# Designing a minibinder against a DUF2867 domain-containing protein

The site on this DUF2867 domain-containing protein from Actinomycetes posed a problem of shape. Its nonpolar helical surface, rich in valine, alanine and proline, offered few side chains for hydrogen bonding and was bordered by arginines. A binder had to cover the greasy patch while accommodating the charged rim.

Target sequence: MTTVWVRRVEAPQVVPGGEDLTDSDYVSAFELTAPRARARTPEEWARATFEGAPAPVRWLLVGGWTLVLGLRLGPRTSPAHVLGWPVPDSGPDSITLAAASRLVAARNVVVVDGARVVWVTSVRFHGRVGRAVWAVAAPVHHLAVPFLLGRAGRRG

Starting binder, 66 residues: DDDDDDADAFDRFFKFSVEEVANMSAEEFLIALLEQYRDMFGNPKFLEFFFDLLFGDDDRRRRRRR

Structure prediction before any mutation:
């Protein structure tokens, strides 16, 4: 078993693509240290993390996104989506996944910088119901991102 | 002394470190998730926090006094 280095880091105030994270109600960032981080594009990292997840974890994620958060996702196996997440921006250094519902607006930005892969999640809540629903979903997100990012790092 | 004002309110209810989770197997991760939810919803302080999010007055966050 290869041990990987994932840690929680302070999220930047602005992510690639020009999004200002100061308007978000929840922000988290997880950094994987990977000597060969540049062997994958940001899109490849996002796919390795979400689409490469073990099947029960993928089902849990998709179920939580659609049934708990109500997010409007697209096809699971589409070049325009990453496990159903629309991709409004993708480039050599970063990819943005974005989806929304009546309850929340969520973004995941994957940044590849040198030997680091940084997964930034931001969520804006819509009212008290959105905030409470995120409180239920947050343990899955907070635990799943480092698990899946670490797993992707071990498999790359 | 432990107000948790300057931390994410959810962090005090998490029982696993990031490094620990990153190195789990899939089976370990799924068990950890179940334990996290069991312990969280079995904790009266979390239930209080959660019901305040659902039914509480938004003004409670403004009511912190110096």
């Amino acid at each position: 078993m290869t041990t990987v280095w994932v840690r929680r880091v302070e999220a930047p105030q602005v992510v690639p693509g020009g999004e200002d994270l100061t308007d978000s109600d929840y922000v988290s960032a997880f950094e994987l240290t990977a000597p060969r981080a540049r062997a994958r594009t940001p899109e490849e990292w996002a796919r390795a993390t979400f689409e490469g997840a073990p099947a029960p974890v993928r089902w849990l994620l998709v179920g939580g996104w659609t049934l708990v958060l109500g997010l409007r996702l697209g096809p699971r196996t589409s070049p325009a989506h990453v496990l159903g997440w629309p991709v409004p921006d993708s480039g050599p250094d970063s990819i943005t996944l974005a989806a929304a519902s009546r309850l929340v607006a969520a973004r995941n930005v994957v940044v590849v910088d040198g030997a680091r892969v940084v997964w930034v999640t931001s969520v804006r809540f819509h009212g008290r119901v959105g905030r409470a629903v995120w409180a239920v979903a947050a343990p899955v997100h907070h635990l799943a991102v480092p698990f899946l990012l670490g797993r992707a790092g071990r498999r790359g | 002394d432990d107000d948790d004002d300057d931390a994410d309110a959810f962090d005090r209810f998490f029982k696993f470190s990031v490094e620990e989770v990153a190195n789990m197997s899939a089976e370990e991760f799924l068990i950890a998730l179940l334990e996290q939810y069991r312990d969280m919803f079995g904790n009266p302080k979390f239930l209080e926090f959660f019901f305040d999010l659902l039914f509480g007055d938004d003004d409670r966050r403004r009511r912190r006094r110096r």

All structures and binding outcomes here were computer predictions rather than measurements. Each trial was built on and compared with the current lead, initially the starting binder. Substitutions always refer to the binder.

## Trial 1: N23H/F50M

In the computed run, N23H/F50M appeared neutral for binding and was not kept. In helix 1, N23 had touched target T3 and hydrogen-bonded to the backbone of target V4, whereas histidine only grazed the target. In helix 3, methionine covered target A132 and V136 as phenylalanine had, suggesting that a flexible nonpolar chain could serve there.

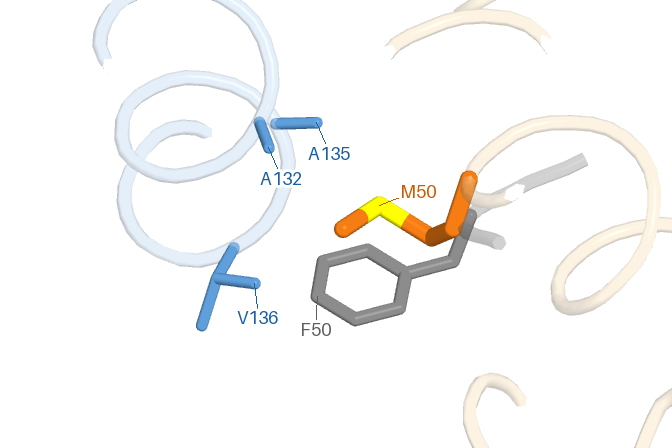
F50M beside target A132, A135 and V136, with the old side chain in gray, the new one in orange and target residues in blue. Throughout, dashed lines are the polar contacts of just the one model drawn; the text follows the consensus of the predictions, so the two can differ.

## Trial 2: N23S/L53V

Following N23S/L53V, the complex showed essentially unchanged predicted binding, so the current lead stayed. Serine also gave up the hydrogen bond to target V4, which again seemed dispensable. Valine in helix 3 kept the leucine's contact with target R131 and added A132, while binder D6 formed a salt bridge with that arginine.

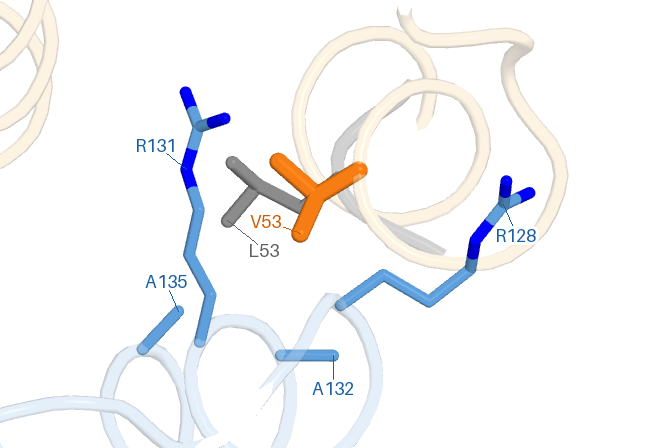
L53V near target R128, R131, A132 and A135.

## Trial 3: A26E/F29L

Predicted binding strength for A26E/F29L was higher than for the current lead, and both substitutions were carried forward. In helix 2, A26 had touched target P54, and the longer glutamate reached P56 too, plausibly through its methylene groups. Leucine at 29 kept target V57, L143 and F147 but lost A144. This trial alone could not apportion the gain.

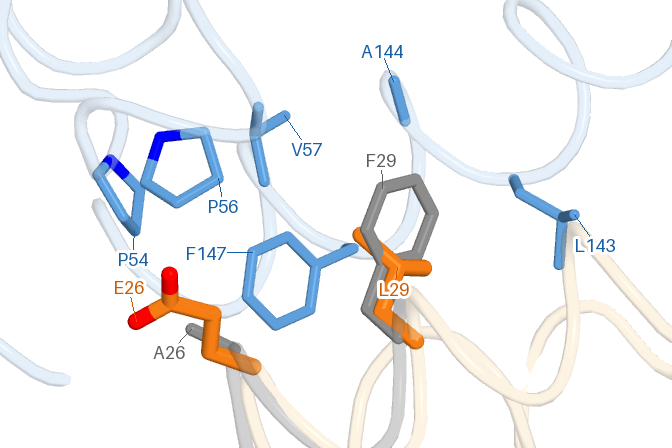
F29L and A26E with target P54, P56, V57, L143, A144 and F147.

## Trial 4: F14I

According to the structural model, F14I increased binding, and the variant became the current lead. In the loop before helix 1, phenylalanine had rested on target H142 and L143, whereas isoleucine lay on P139 and H142. Binder F10, F41 and F46 gained contacts with target F125, V136 and A135, respectively. The smaller, branched side chain may have let the surrounding surfaces settle together.

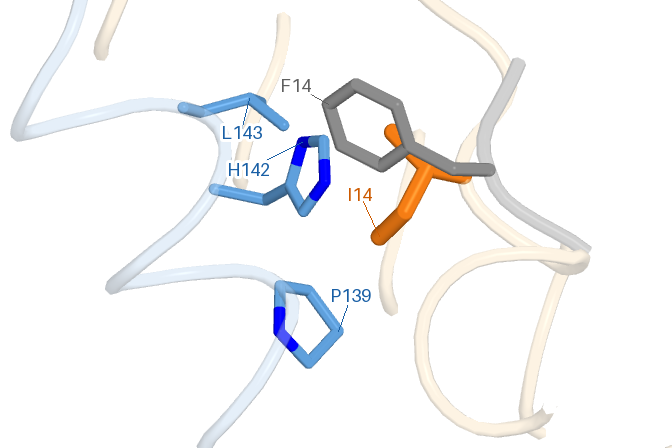
F14I beside target P139, H142 and L143.

## Trial 5: I14F/L54V

Our model estimated that I14F/L54V diminished binding, and the pair was dropped. The restored phenylalanine still touched target P139 and H142, but binder F41 and F46 lost their recent contacts. Shortening L54 in helix 3 preserved contact with target A132 and gave up V129. Either change could have contributed.

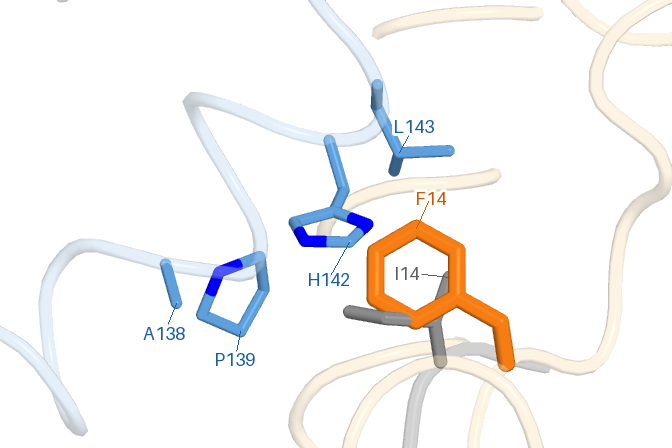
I14F with target A138, P139, H142 and L143.

## Trial 6: A22V/L53D

The binder was altered by A22V/L53D, and its predicted grip loosened greatly, leaving the current lead in place. A22 in helix 1 had sat against target V6; valine also met P146, and the binder shifted. L53 had lain against target R131 and A132, with a backbone hydrogen bond to R131, but aspartate touched only V129. Crowding at 22 and lost nonpolar contact at 53 were both plausible causes.

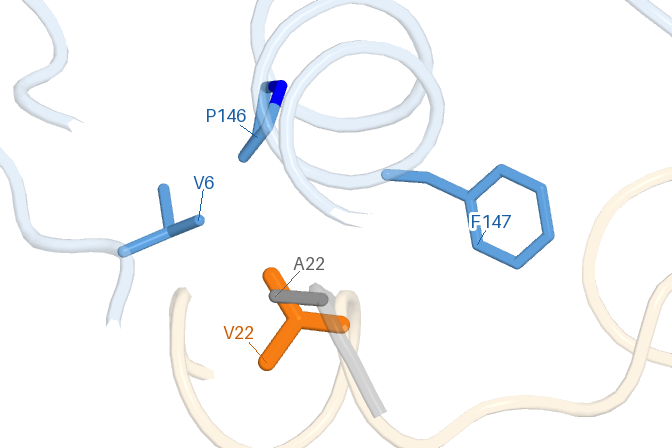
A22V among target V6, P146 and F147.

## Trial 7: L29F

In the computed run, L29F appeared to make little difference to binding, so leucine stayed. The ring regained target A144 while retaining V57, L143 and F147. Either hydrophobe seemed adequate, which pointed indirectly to A26E as the useful change in trial 3.

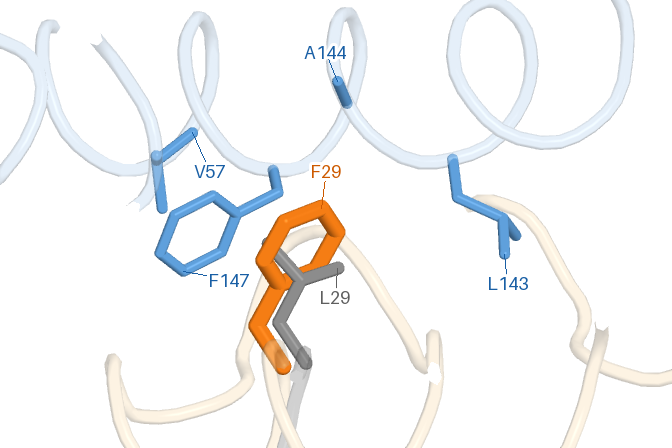
L29F against target V57, L143, A144 and F147.

## Trial 8: D8H/M24I

Following D8H/M24I, modelled binding remained about the same, and neither substitution was retained. Both positions lay in loops at the edge of the interface. Residue 8 only brushed target R8 before and after, and residue 24 stayed in marginal contact with target F147, which probably explained the indifference.

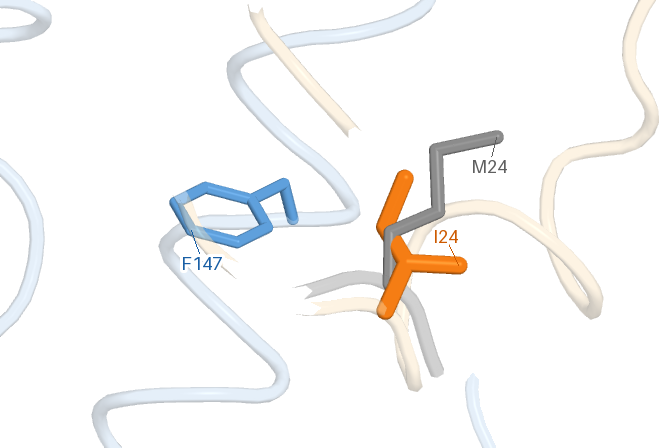
M24I near target F147.

## Trial 9: F10Y/V18P

Predicted binding strength for F10Y/V18P was level with that of the current lead, which was retained. Tyrosine preserved the loop residue's packing against target Y26, F125, W134 and A135, and hydrogen-bonded to the backbone of R131. In helix 1, proline kept the valine's contacts with target R7, F30 and P146, exchanging V6 for R8. Both replacements roughly conserved size and nonpolar surface.

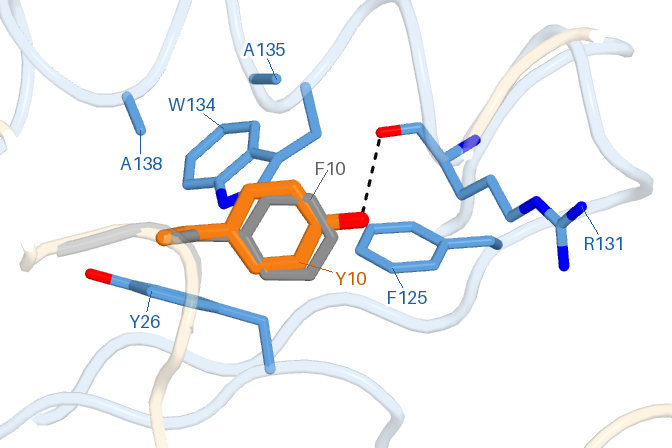
F10Y with target Y26, F125, R131, W134, A135 and A138.

## Trial 10: I14F/F55E

According to the structural model, I14F/F55E decreased binding, so it was set aside. F55 in helix 3 had only skimmed target R128, and glutamate made no lasting contact. Phenylalanine at 14 traded target P139 for L143, and the contacts gained by binder F10, F41 and F46 in trial 4 disappeared. That reversal implicated position 14, although F55E was never tested alone.

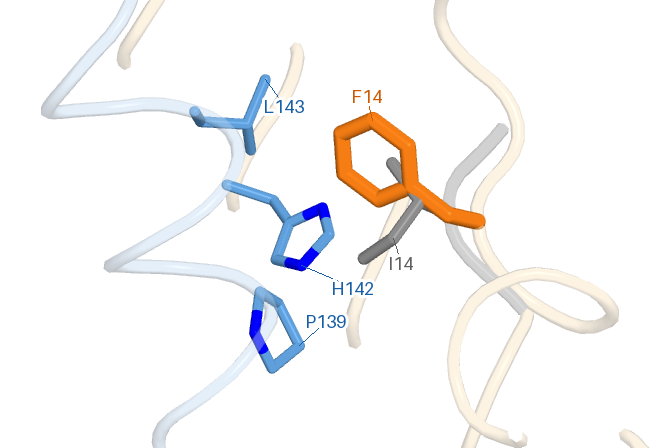
I14F alongside target P139, H142 and L143.

## Trial 11: V18K/L53W

Our model estimated that V18K/L53W sharply diminished binding, and it was discarded. No reliable bound arrangement emerged, so new contacts could not be assigned. Lysine would have brought positive charge beside target R7 and the nonpolar V6, F30 and P146, while tryptophan might have crowded target R131 and A132.

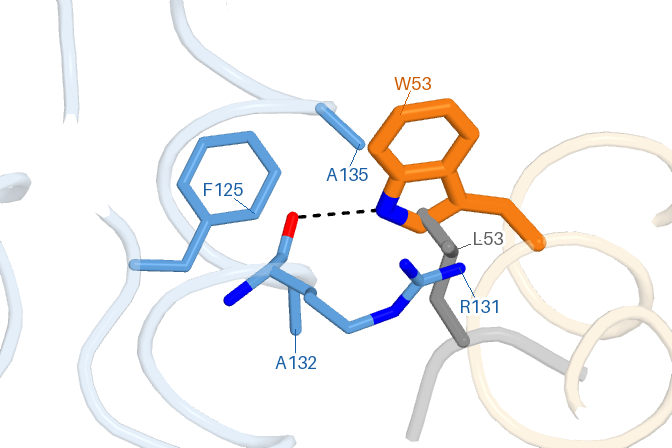
L53W near target F125, R131, A132 and A135.

## Trial 12: L30F/F46W

The substitutions L30F/F46W tightened the binder's predicted grip, and both entered the current lead. L30 in helix 2 had scarcely reached target P56 and V57, whereas phenylalanine packed against both. In helix 3, tryptophan extended the contact of residue 46 from target A135 to V136. Larger rings apparently filled spare room over nonpolar surface, though their separate contributions were unknown.

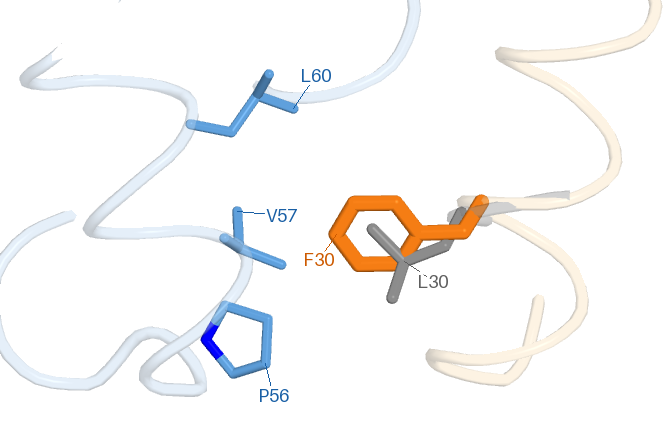
L30F beside target P56, V57 and L60.

## Trial 13: A22N

In the computed run, A22N appeared to compromise binding severely and was not kept. Alanine had fitted against target V6, with its backbone hydrogen-bonded to target R154. Asparagine bonded to the V6 backbone instead, but the binder moved, and its I14, V18 and V21 lost target P139, P146 and L143, respectively. Together with trial 6, this suggested little room beyond a methyl group.

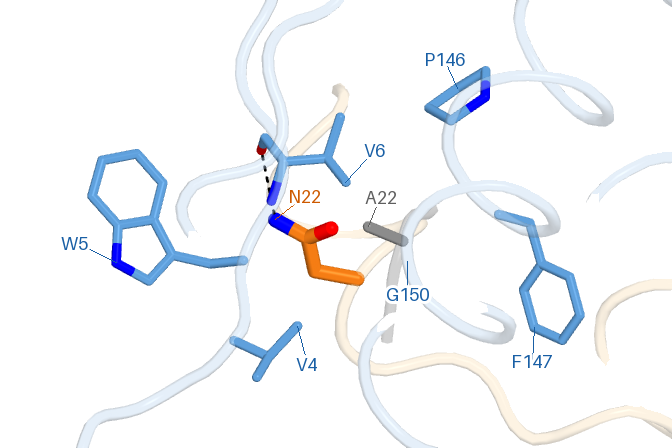
A22N among target V4, W5, V6, P146, F147 and G150.

## Trial 14: F10Y/V21Y

Following F10Y/V21Y, predicted binding was heavily impaired, and the current lead stood. The model could not place the variant with confidence. V21 in helix 1 had nestled against target L143, P146 and F147, where tyrosine was probably too large. F10Y, at the aromatic patch around target W134, was the less likely cause, having been tolerated in trial 9.

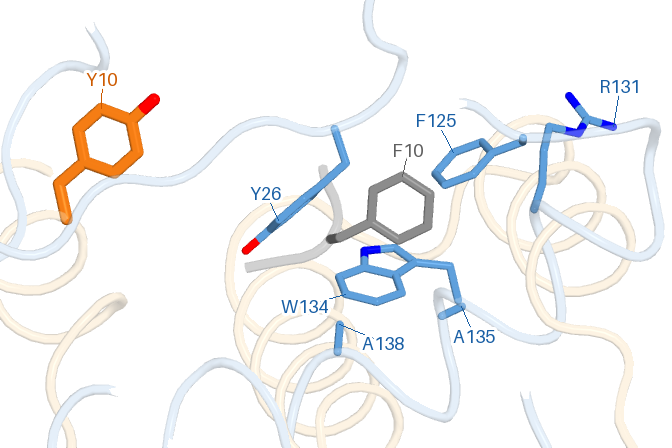
F10Y, laid onto the earlier design's pose, with target Y26, F125, R131, W134, A135 and A138.

## Trial 15: I14V/E19D

Predicted binding strength for I14V/E19D was far lower than for the current lead, and the pair was dropped. Each substitution removed one carbon. Valine kept target H142 but lost P139, and aspartate in helix 1 lost the glutamate's contact with target R7. Binder N23 also came away from target T3 and V4. Reach seemed to matter, but these modest changes did not fully explain so large a decline.

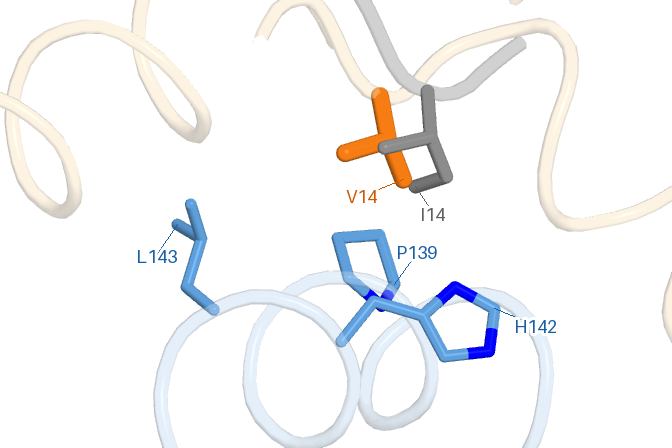
I14V beside target P139, H142 and L143.

## Trial 16: V18Q/L54K

According to the structural model, V18Q/L54K greatly decreased binding, so neither change was kept. No dependable complex was obtained. V18 had covered target V6, R7, F30 and P146, and L54 had covered target V129 and A132. Polar replacements probably suited these surfaces poorly, and lysine would also have approached target R128.

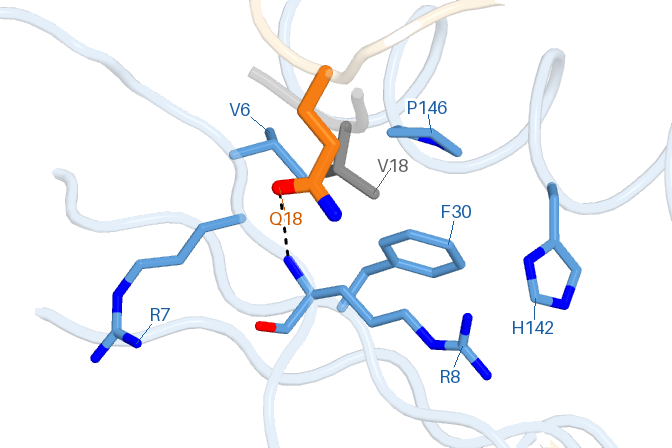
V18Q with target V6, R7, R8, F30, H142 and P146.

## Trial 17: V21W

Our model estimated that V21W drastically diminished binding, and valine was retained. The variant had no trustworthy docked position. Since tryptophan is largely nonpolar, the likely problem was bulk in the space bounded by target L143, P146 and F147, consistent with the tyrosine result in trial 14.

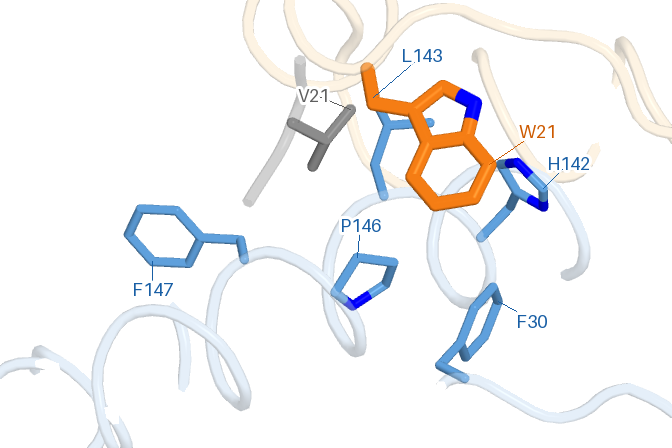
V21W, laid onto the earlier design's pose, among target F30, H142, L143, P146 and F147.

## The final design

The best design came from trial 12 and carried F14I/A26E/F29L/L30F/F46W. It was predicted to bind far better than the starting binder, with a confidently modelled interface.

Final sequence: DDDDDDADAFDRFIKFSVEEVANMSEEELFIALLEQYRDMFGNPKWLEFFFDLLFGDDDRRRRRRR

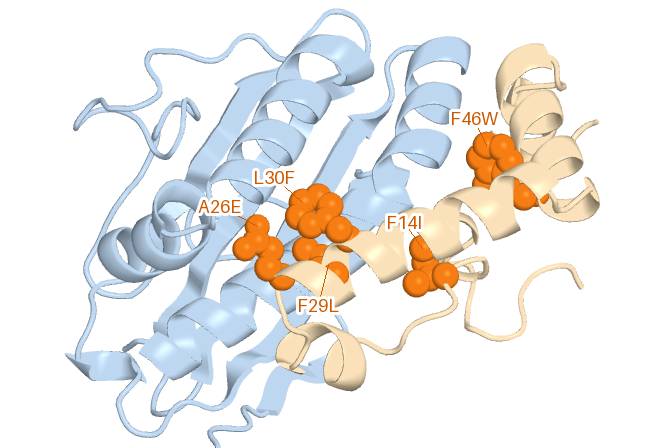
The whole final complex, with the target in pale blue, the binder in pale orange and side chains that differ from the start as orange spheres.

## What this target wants from a binder

The predictions favored compact side chains on the binder's first helix: alanine at 22 against target V6, valine at 21 against target L143, P146 and F147, and valine or proline at 18. In the preceding loop, they favored isoleucine at 14 over target P139 and H142, and accepted phenylalanine or tyrosine at 10.

Helices 2 and 3 accommodated larger groups. The model preferred binder F30 and W46 as a pair, and probably E26 over the target's P54 and P56. Binder positions 29, 50 and 53 each accepted an alternative hydrophobe, while 54 fared best as leucine. Binder L33 and Y37 on target V140, and the salt bridges from binder D11 and D58 to target R8 and R131, also supported the modelled interface but were never varied.

The clearest changes to avoid, according to the predictions, were aromatic bulk at binder position 21 and enlargement at 22. With less certainty, because they were tested in pairs, the model also disfavored polar or charged residues at 18, 53 and 54, tryptophan at 53, and shortening 14 and 19 together.